Substitutions in a minibinder against a Rieske domain-containing protein

The binder covered a surface made almost entirely of loops on its target, a Rieske domain-containing protein from Betaproteobacteria. This surface ran from a proline-rich N-terminal segment across neighbouring loops bearing histidines, hydrophobic side chains and several acidic residues. All structures and outcomes described here came from structure prediction rather than measurement, and real binding may differ.

Target sequence: MSDLPPPQHWFDVPGAPAPGTLLGLRDTLVDGAACMHTVQTFKLLLLRSGPEVKAYVNRCAHFGVPLAEKQQHLIYTPHTSVSCNVHYAQYRWSDGLCTSGDCEGESLLPIPLEVDAQGHIRIAQDAPTP

Starting binder, 75 residues: SLTTVRAVRRYIRENFPRFWREYEQGLYPGVVPSHLDDFAQNIAWKLRKTPPAERRAKLRRMVREFVEYIELLRQ

Backbone model:
Amino acid sequence: MSDLPPPQHWFDVPGAPAPGTLLGLRDTLVDGAACMHTVQTFKLLLLRSGPEVKAYVNRCAHFGVPLAEKQQHLIYTPHTSVSCNVHYAQYRWSDGLCTSGDCEGESLLPIPLEVDAQGHIRIAQDAPTP
Amino acid sequence: SLTTVRAVRRYIRENFPRFWREYEQGLYPGVVPSHLDDFAQNIAWKLRKTPPAERRAKLRRMVREFVEYIELLRQ
């Protein structure tokens, strides 16, 4: 067990997918929804607001565990915030900044995305390689 | 030292031995072994940023909260 710091970037997380990895189709995401998604062992959140999709590693800044264990337990306010189940810390939709609770000032790890004309959501091609 | 993953794990084992044993036995469905490791890594990092006089109290509080959260998932 290493005493290294926790992951500082999405690509530092074990199992982080390569740039260009397909994550899904925008049209399968309900507008204003925050969805839990997994690529093999890599857990992430997809947040849709209109044509825009944002992604964050599903890892709270407080305990380093997923914000929720099941999709139906994930707490969020459409377009505004997602919350951790443990202490209900709120993370701003737009950039993942924790705005309340013990993790205030810390952030979810953002995953850069590209959405093509057909609505394919991919990790940005120019993102750092794991 | 209270600021290492090993120290956090030892604290949990010593102060929550039933939880530790049940966790090792896989009795928390849906909770993967890495949750404990992720927690320990995060806490050790936060403690290194915490003034030394406050570290033991913060460790105690955060570990209690984590144990309580994981135990609720068993339900």

At the start, helix 3 of the binder laid Q41 and W45 against target P5 and P6, while binder K46 paired with target E106. Binder F39, N42, M62 and F66, from helices 3 and 4, gathered around target F63. Further along helix 4, binder E65 and Y69 met the target loop spanning N85 to H87. Each mutant was made from, and compared with, the best design at that point, called the incumbent.

1. F66P was predicted to destabilize the complex severely. Binder F66 had rested against target F63, and with proline there the binder could not be placed reliably. Proline both removes the aromatic ring and lacks the amide hydrogen that a helix needs, so it probably disturbed helix 4 as well as the contact.

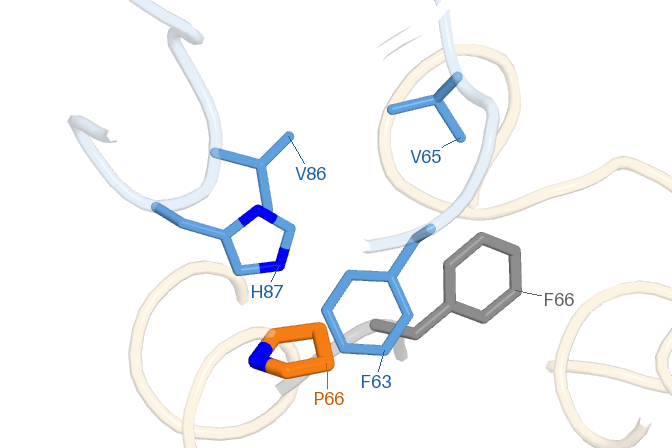
F66P beside target F63, V65, V86 and H87, with the old side chain in gray, the new one in orange and the target's residues in blue. Only one of the repeated predictions is pictured each time, with dashes for its possible hydrogen bonds; the text goes by what most predictions agree on, which may be fewer bonds.

2. D37Q/W45F left predicted affinity about the same and was not kept. In helix 3, binder D37 had only grazed target M1, whereas glutamine hydrogen-bonded to target S2. Binder F45 covered target P5 and P6 as tryptophan had. Proline stacks well on aromatic faces, and the smaller ring may have sufficed, although the substitutions could have offset each other.

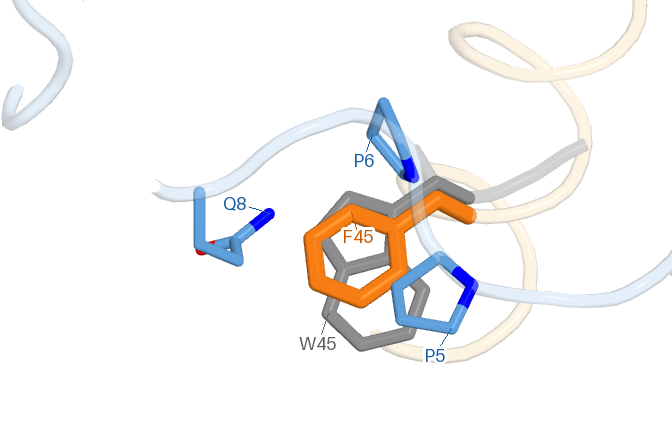
W45F with target P5, P6 and Q8.

3. T4S/H35Y was predicted to be advantageous and became the incumbent. Serine at binder loop position 4 made less contact with target D3 than threonine had, while Y35 in helix 3 lay against target V65 and P66, like histidine before it. A larger ring may suit that nonpolar patch, but neither substitution was tested alone.

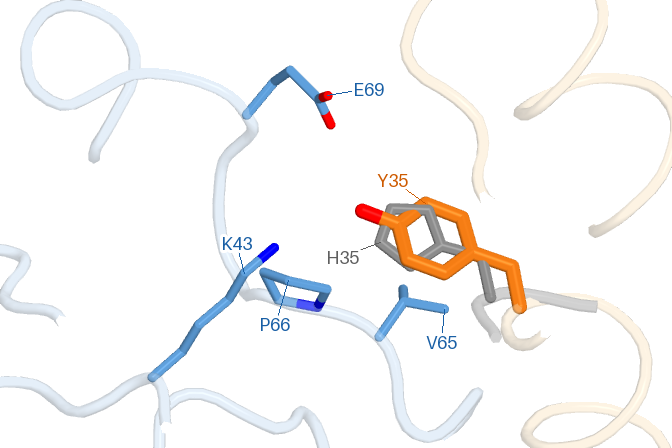
H35Y near target V65, P66 and E69.

4. K46Y lowered predicted affinity. Binder K46, in helix 3, had hydrogen-bonded to the backbone of target A61, leaned on target H62 and formed a salt bridge with target E106. Tyrosine kept the hydrogen bond and touched all of these residues but gave up the charge pair, while binder D38 gained contact with target G64. A bulky, rigid ring may fit poorly against this loop.

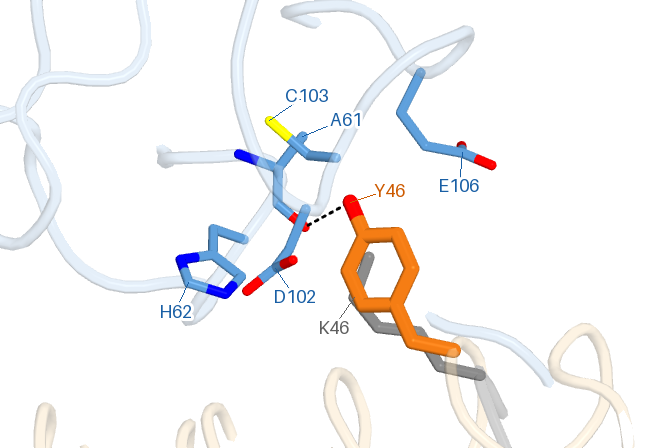
K46Y among target A61, H62, D102 and E106.

5. K46L was predicted to be tolerated, with no gain over the incumbent, which stayed. Leucine rested against target E106 without the salt bridge or the contacts with target A61 and H62, and binder K58 picked up a hydrogen bond to the backbone of target D102. The charge pair therefore seemed dispensable, which suggested that tyrosine's problem had been its shape.

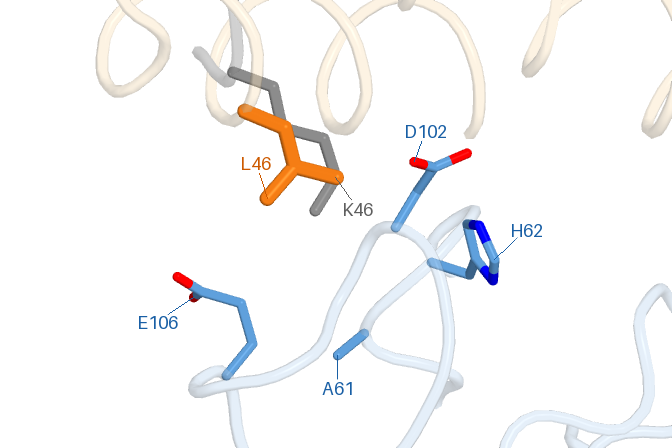
K46L with target A61, H62, D102 and E106.

6. I43F was predicted to be damaging. Binder I43, in helix 3, had just brushed target H62, and the larger phenylalanine found no lasting contact with the target. So small a change in contacts did not explain the result, though the ring may have crowded the binder's own helices.

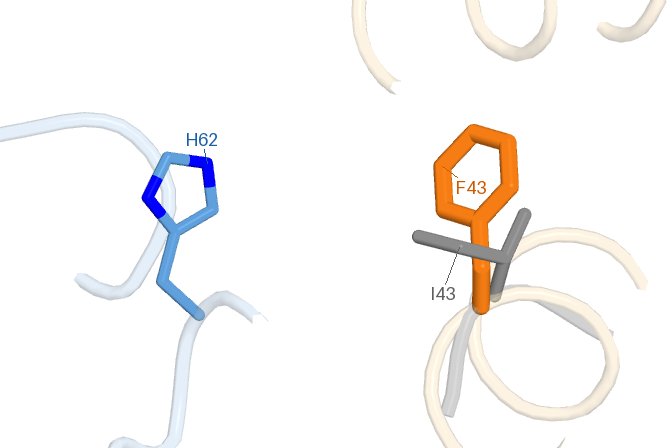
I43F beside target H62.

7. M62T made no appreciable difference to predicted affinity and was set aside. In helix 4, methionine had made glancing contact with target H62 and F63, whereas threonine settled against F63. Binder K46 exchanged its packing against target H62 for a hydrogen bond to that residue's backbone. Position 62 apparently did not require a long side chain.

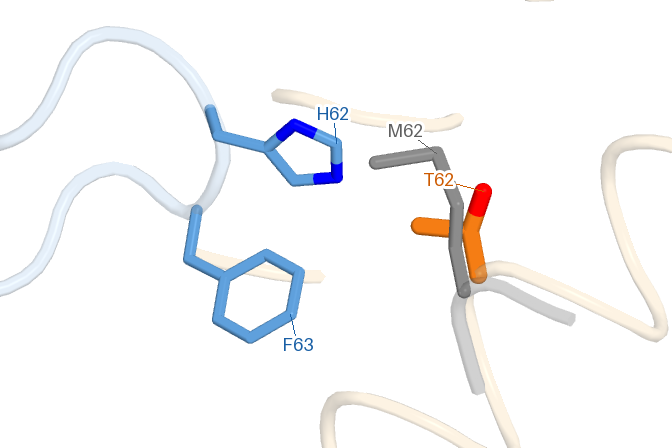
M62T facing target H62 and F63.

8. V5L/F39Y was predicted to be highly damaging. Binder V5, in helix 1, had touched target S2 and made a backbone hydrogen bond to target D3, while binder F39 had met target F63. The mutant had no dependable binding arrangement. Burying a hydroxyl beside target F63 could have been costly, but leucine might equally have been responsible.

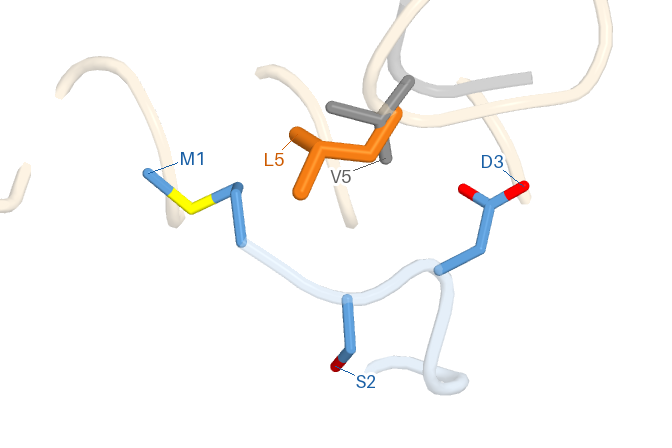
V5L beside target M1, S2 and D3.

9. With Q41F, predicted affinity was far lower. The glutamine in helix 3 had hydrogen-bonded to the backbone of target L4 and P5 and lain against target P5 and P6. With phenylalanine, the binder's position became uncertain. A phenyl ring cannot replace those hydrogen bonds, which probably helped to hold the target's N-terminal segment against the helix.

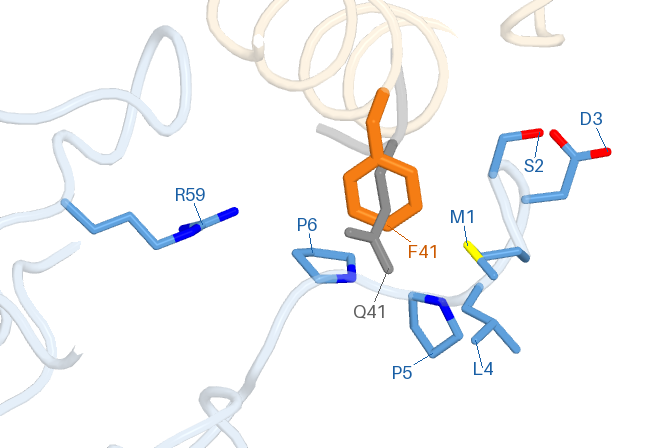
Q41F with target M1 through P6 and R59.

10. M62Y was predicted to stabilize the complex and was carried forward. Where methionine had only skimmed target H62 and F63, tyrosine sat firmly against both, and binder I43 and E65 also came into contact with target F63. The broad ring probably filled out the pocket around these aromatic target residues better than methionine or threonine could.

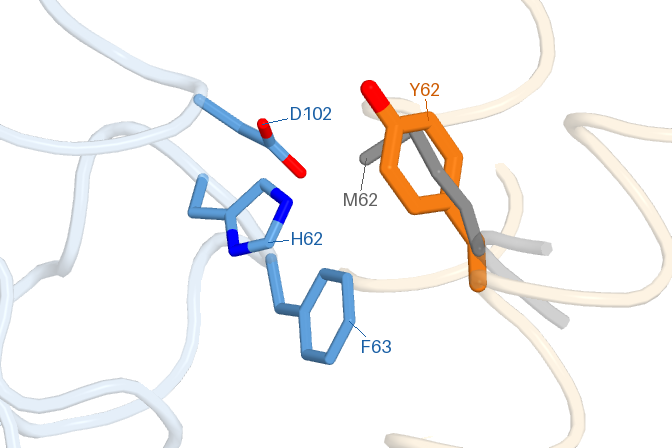
M62Y with target H62, F63 and D102.

11. R48Y/Y69H sharply reduced predicted affinity. Binder R48, in helix 3, had hydrogen-bonded to the backbone of target D3, but tyrosine made no persistent contact. In helix 4, histidine kept the contact with target V86 and lost that with N85. Binder N42 left target P6, and new hydrogen bonds from binder N42 to target R59 and from binder Y62 to target D102 did not compensate. Loosening either edge of the interface could have caused the loss.

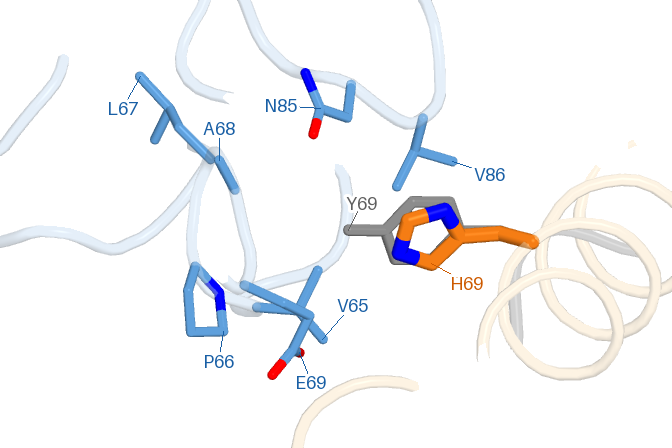
Y69H near target V65, E69, N85 and V86.

12. K46R/E65D was predicted to be neutral, so the incumbent stood. Binder R46 preserved the contact with target H62 and the salt bridge with target E106, adding hydrogen bonds to the backbone of target A61 and H62. Binder D65 retained glutamate's contacts with target F63 and H87 and no longer sat close to the like charge of target D102. These apparently favorable changes brought no net benefit.

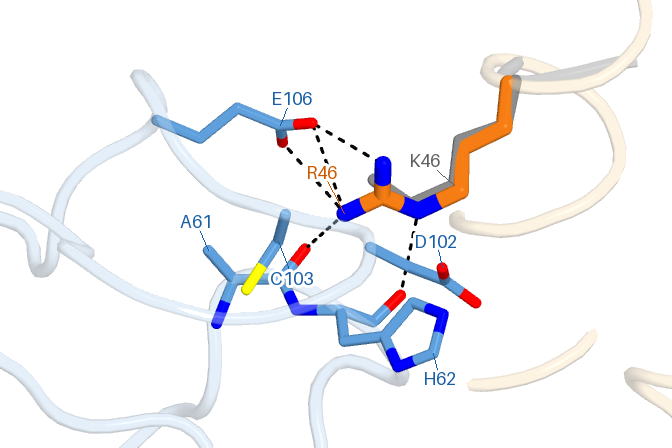
K46R among target A61, H62, D102 and E106.

13. I43T was predicted to be tolerated but offered no advantage and was not adopted. Threonine lost isoleucine's contact with target F63. Meanwhile, binder V5 settled against target D3, and binder N42 hydrogen-bonded to target R59 and the backbone of target A61. A compact, branched side chain may have been enough at position 43.

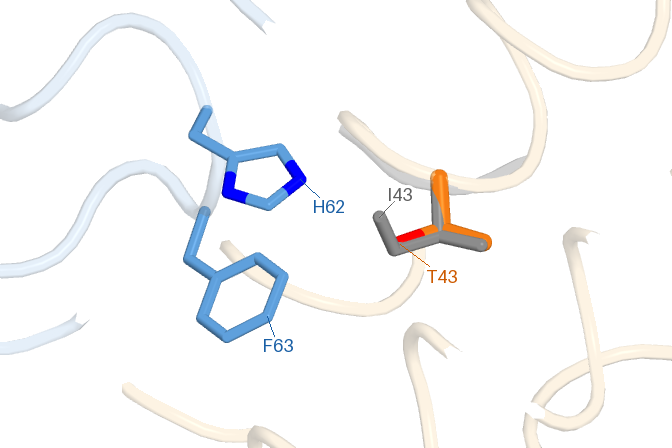
I43T beside target H62 and F63.

14. I43K was predicted to destabilize the complex greatly. Isoleucine had adjoined target F63, and with lysine no credible docked arrangement emerged. Placing a charge in this largely nonpolar cluster was a likely cause. Together with the phenylalanine and threonine mutants, this suggested a preference for modest size and no charge.

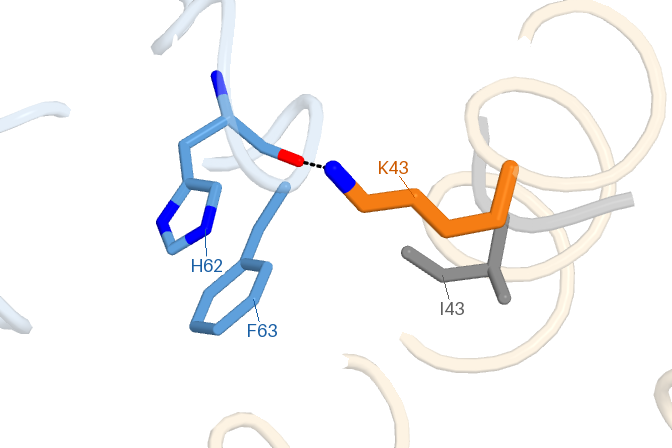
I43K with target H62 and F63.

15. L72R raised predicted affinity and joined the incumbent. Leucine, in helix 4, had made no sustained contact with the target, whereas arginine hydrogen-bonded to the backbone of target N85. Its length and hydrogen-bond donors probably let the binder engage a loop that leucine could not reach.

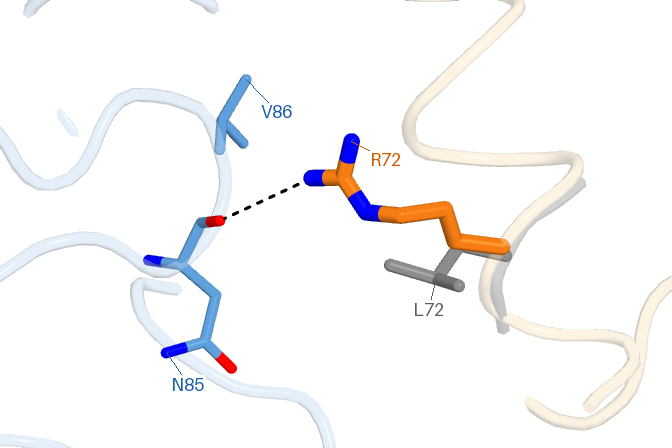
L72R beside target N85 and V86.

16. For D38Q/F66S, predicted affinity was much lower. Binder position 38 remained only loosely in touch with the target loop around G64, while serine at 66 kept little of phenylalanine's contact with target F63. Binder F39 also lost its backbone hydrogen bond with target F63, although it gained contact with target V65, and binder R72 bonded to the backbone of target V86. Loss of the ring was the likelier cause, consistent with F66P, but it was not isolated.

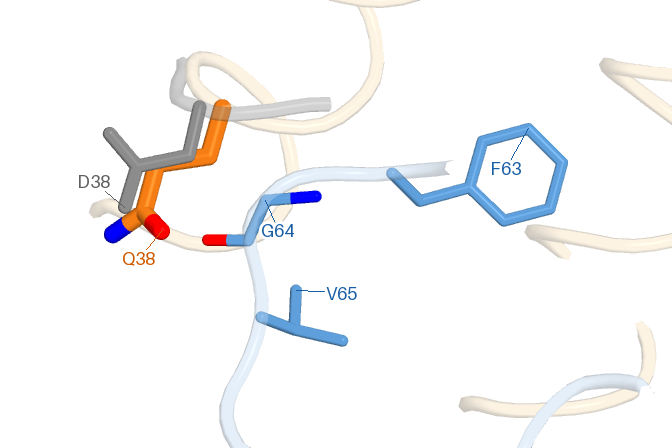
D38Q near target F63, G64 and V65.

17. N42M left predicted affinity essentially unchanged and was not retained. In helix 3, methionine preserved asparagine's contacts with target P6 and F63 but not its hydrogen bonds to target R59 and the A61 backbone. The backbone bond between binder F39 and target F63 also disappeared, as did a salt bridge between binder R48 and target D3. Nonpolar contact seemed able to stand in for polar bonding here.

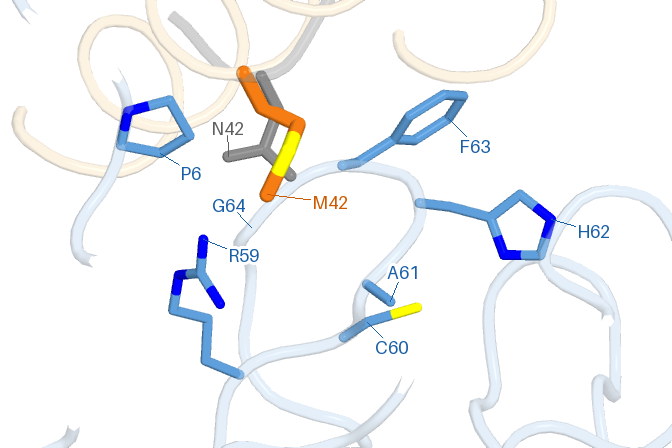
N42M among target P6, R59, A61 and F63.

18. G30P/N42F was predicted to stabilize the complex strongly, and both substitutions were carried forward. Binder F42 gave up asparagine's hydrogen bonds but spread across target P6, R59, A61, F63 and G64. In a binder loop, G30 had grazed target E69, and proline made no regular contact. Binder V31 took over from Y35 against target E69, binder W45 reached target Q8, and binder K46 bonded to the backbone of target H62, while binder F39 lost its backbone bond to target F63. The ring plausibly filled a hollow, and proline may have stiffened the loop, but their contributions could not be separated.

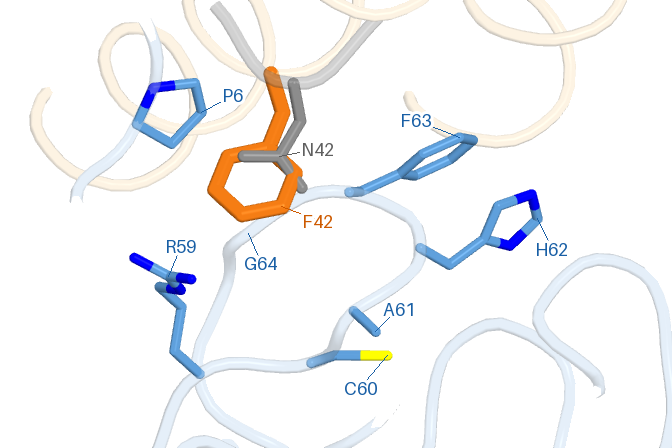
N42F among target P6, R59, A61, F63 and G64.

19. P29D/V31I was predicted to be damaging and was dropped. Binder P29, in the loop, had lightly touched target E69, and binder V31, in helix 3, had rested against it; neither replacement stayed in contact. Binder K46 and R72 lost their hydrogen bonds to the backbone of target H62 and V86, respectively, though binder R9 gained contact with target M1. Repulsion between aspartate and target E69, or a change in loop shape, might have shifted the binder.

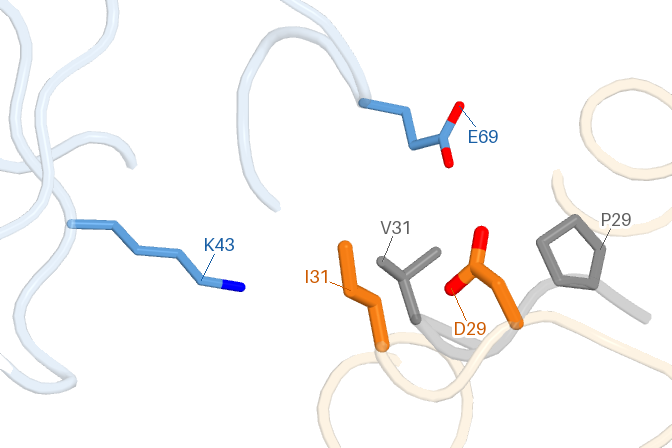
P29D/V31I near target K43 and E69.

The best design overall was mutant 18, which carried T4S/G30P/H35Y/N42F/M62Y/L72R. Its predicted affinity was far higher than that of the starting binder, and its interface was modelled with confidence.

Final binder: SLTSVRAVRRYIRENFPRFWREYEQGLYPPVVPSYLDDFAQFIAWKLRKTPPAERRAKLRRYVREFVEYIERLRQ

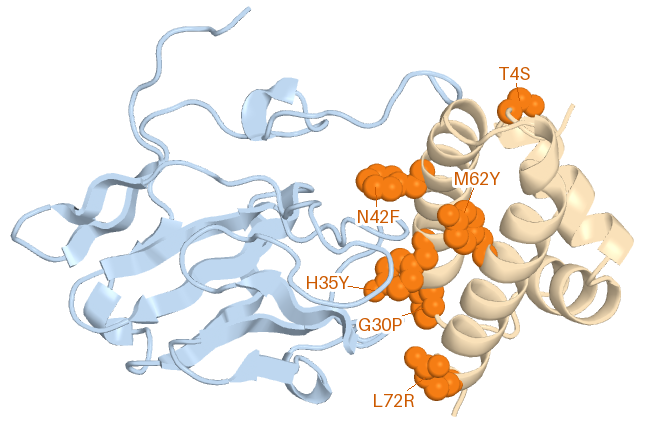
The whole final complex, with the target in pale blue, the binder in pale orange and the side chains that differ from the start as orange spheres.

Above all, the predictions favored a largely aromatic enclosure for target F63, formed by binder F39, F42, Y62 and F66, with a compact, uncharged residue at 43. Along the target's N-terminal segment, they favored hydrogen-bond donors for the exposed backbone, supplied by binder Q41 and R48, and an aromatic face at binder position 45 over the prolines. Elsewhere, the preferred design set binder Y35 against target V65 and P66, binder V31 against target E69, and binder Y69 and the long donor R72 against target N85 and V86. Binder position 46 accepted lysine, leucine or, alongside E65D, arginine, so its salt bridge appeared optional.

The predictions argued against proline at binder position 66, phenylalanine at 41, lysine or phenylalanine at 43, and tyrosine at 46. With less certainty, because these came in pairs, they also argued against adding a hydroxyl at 39, shrinking 66 or 69, replacing the arginine at 48, and placing an acidic residue near target E69.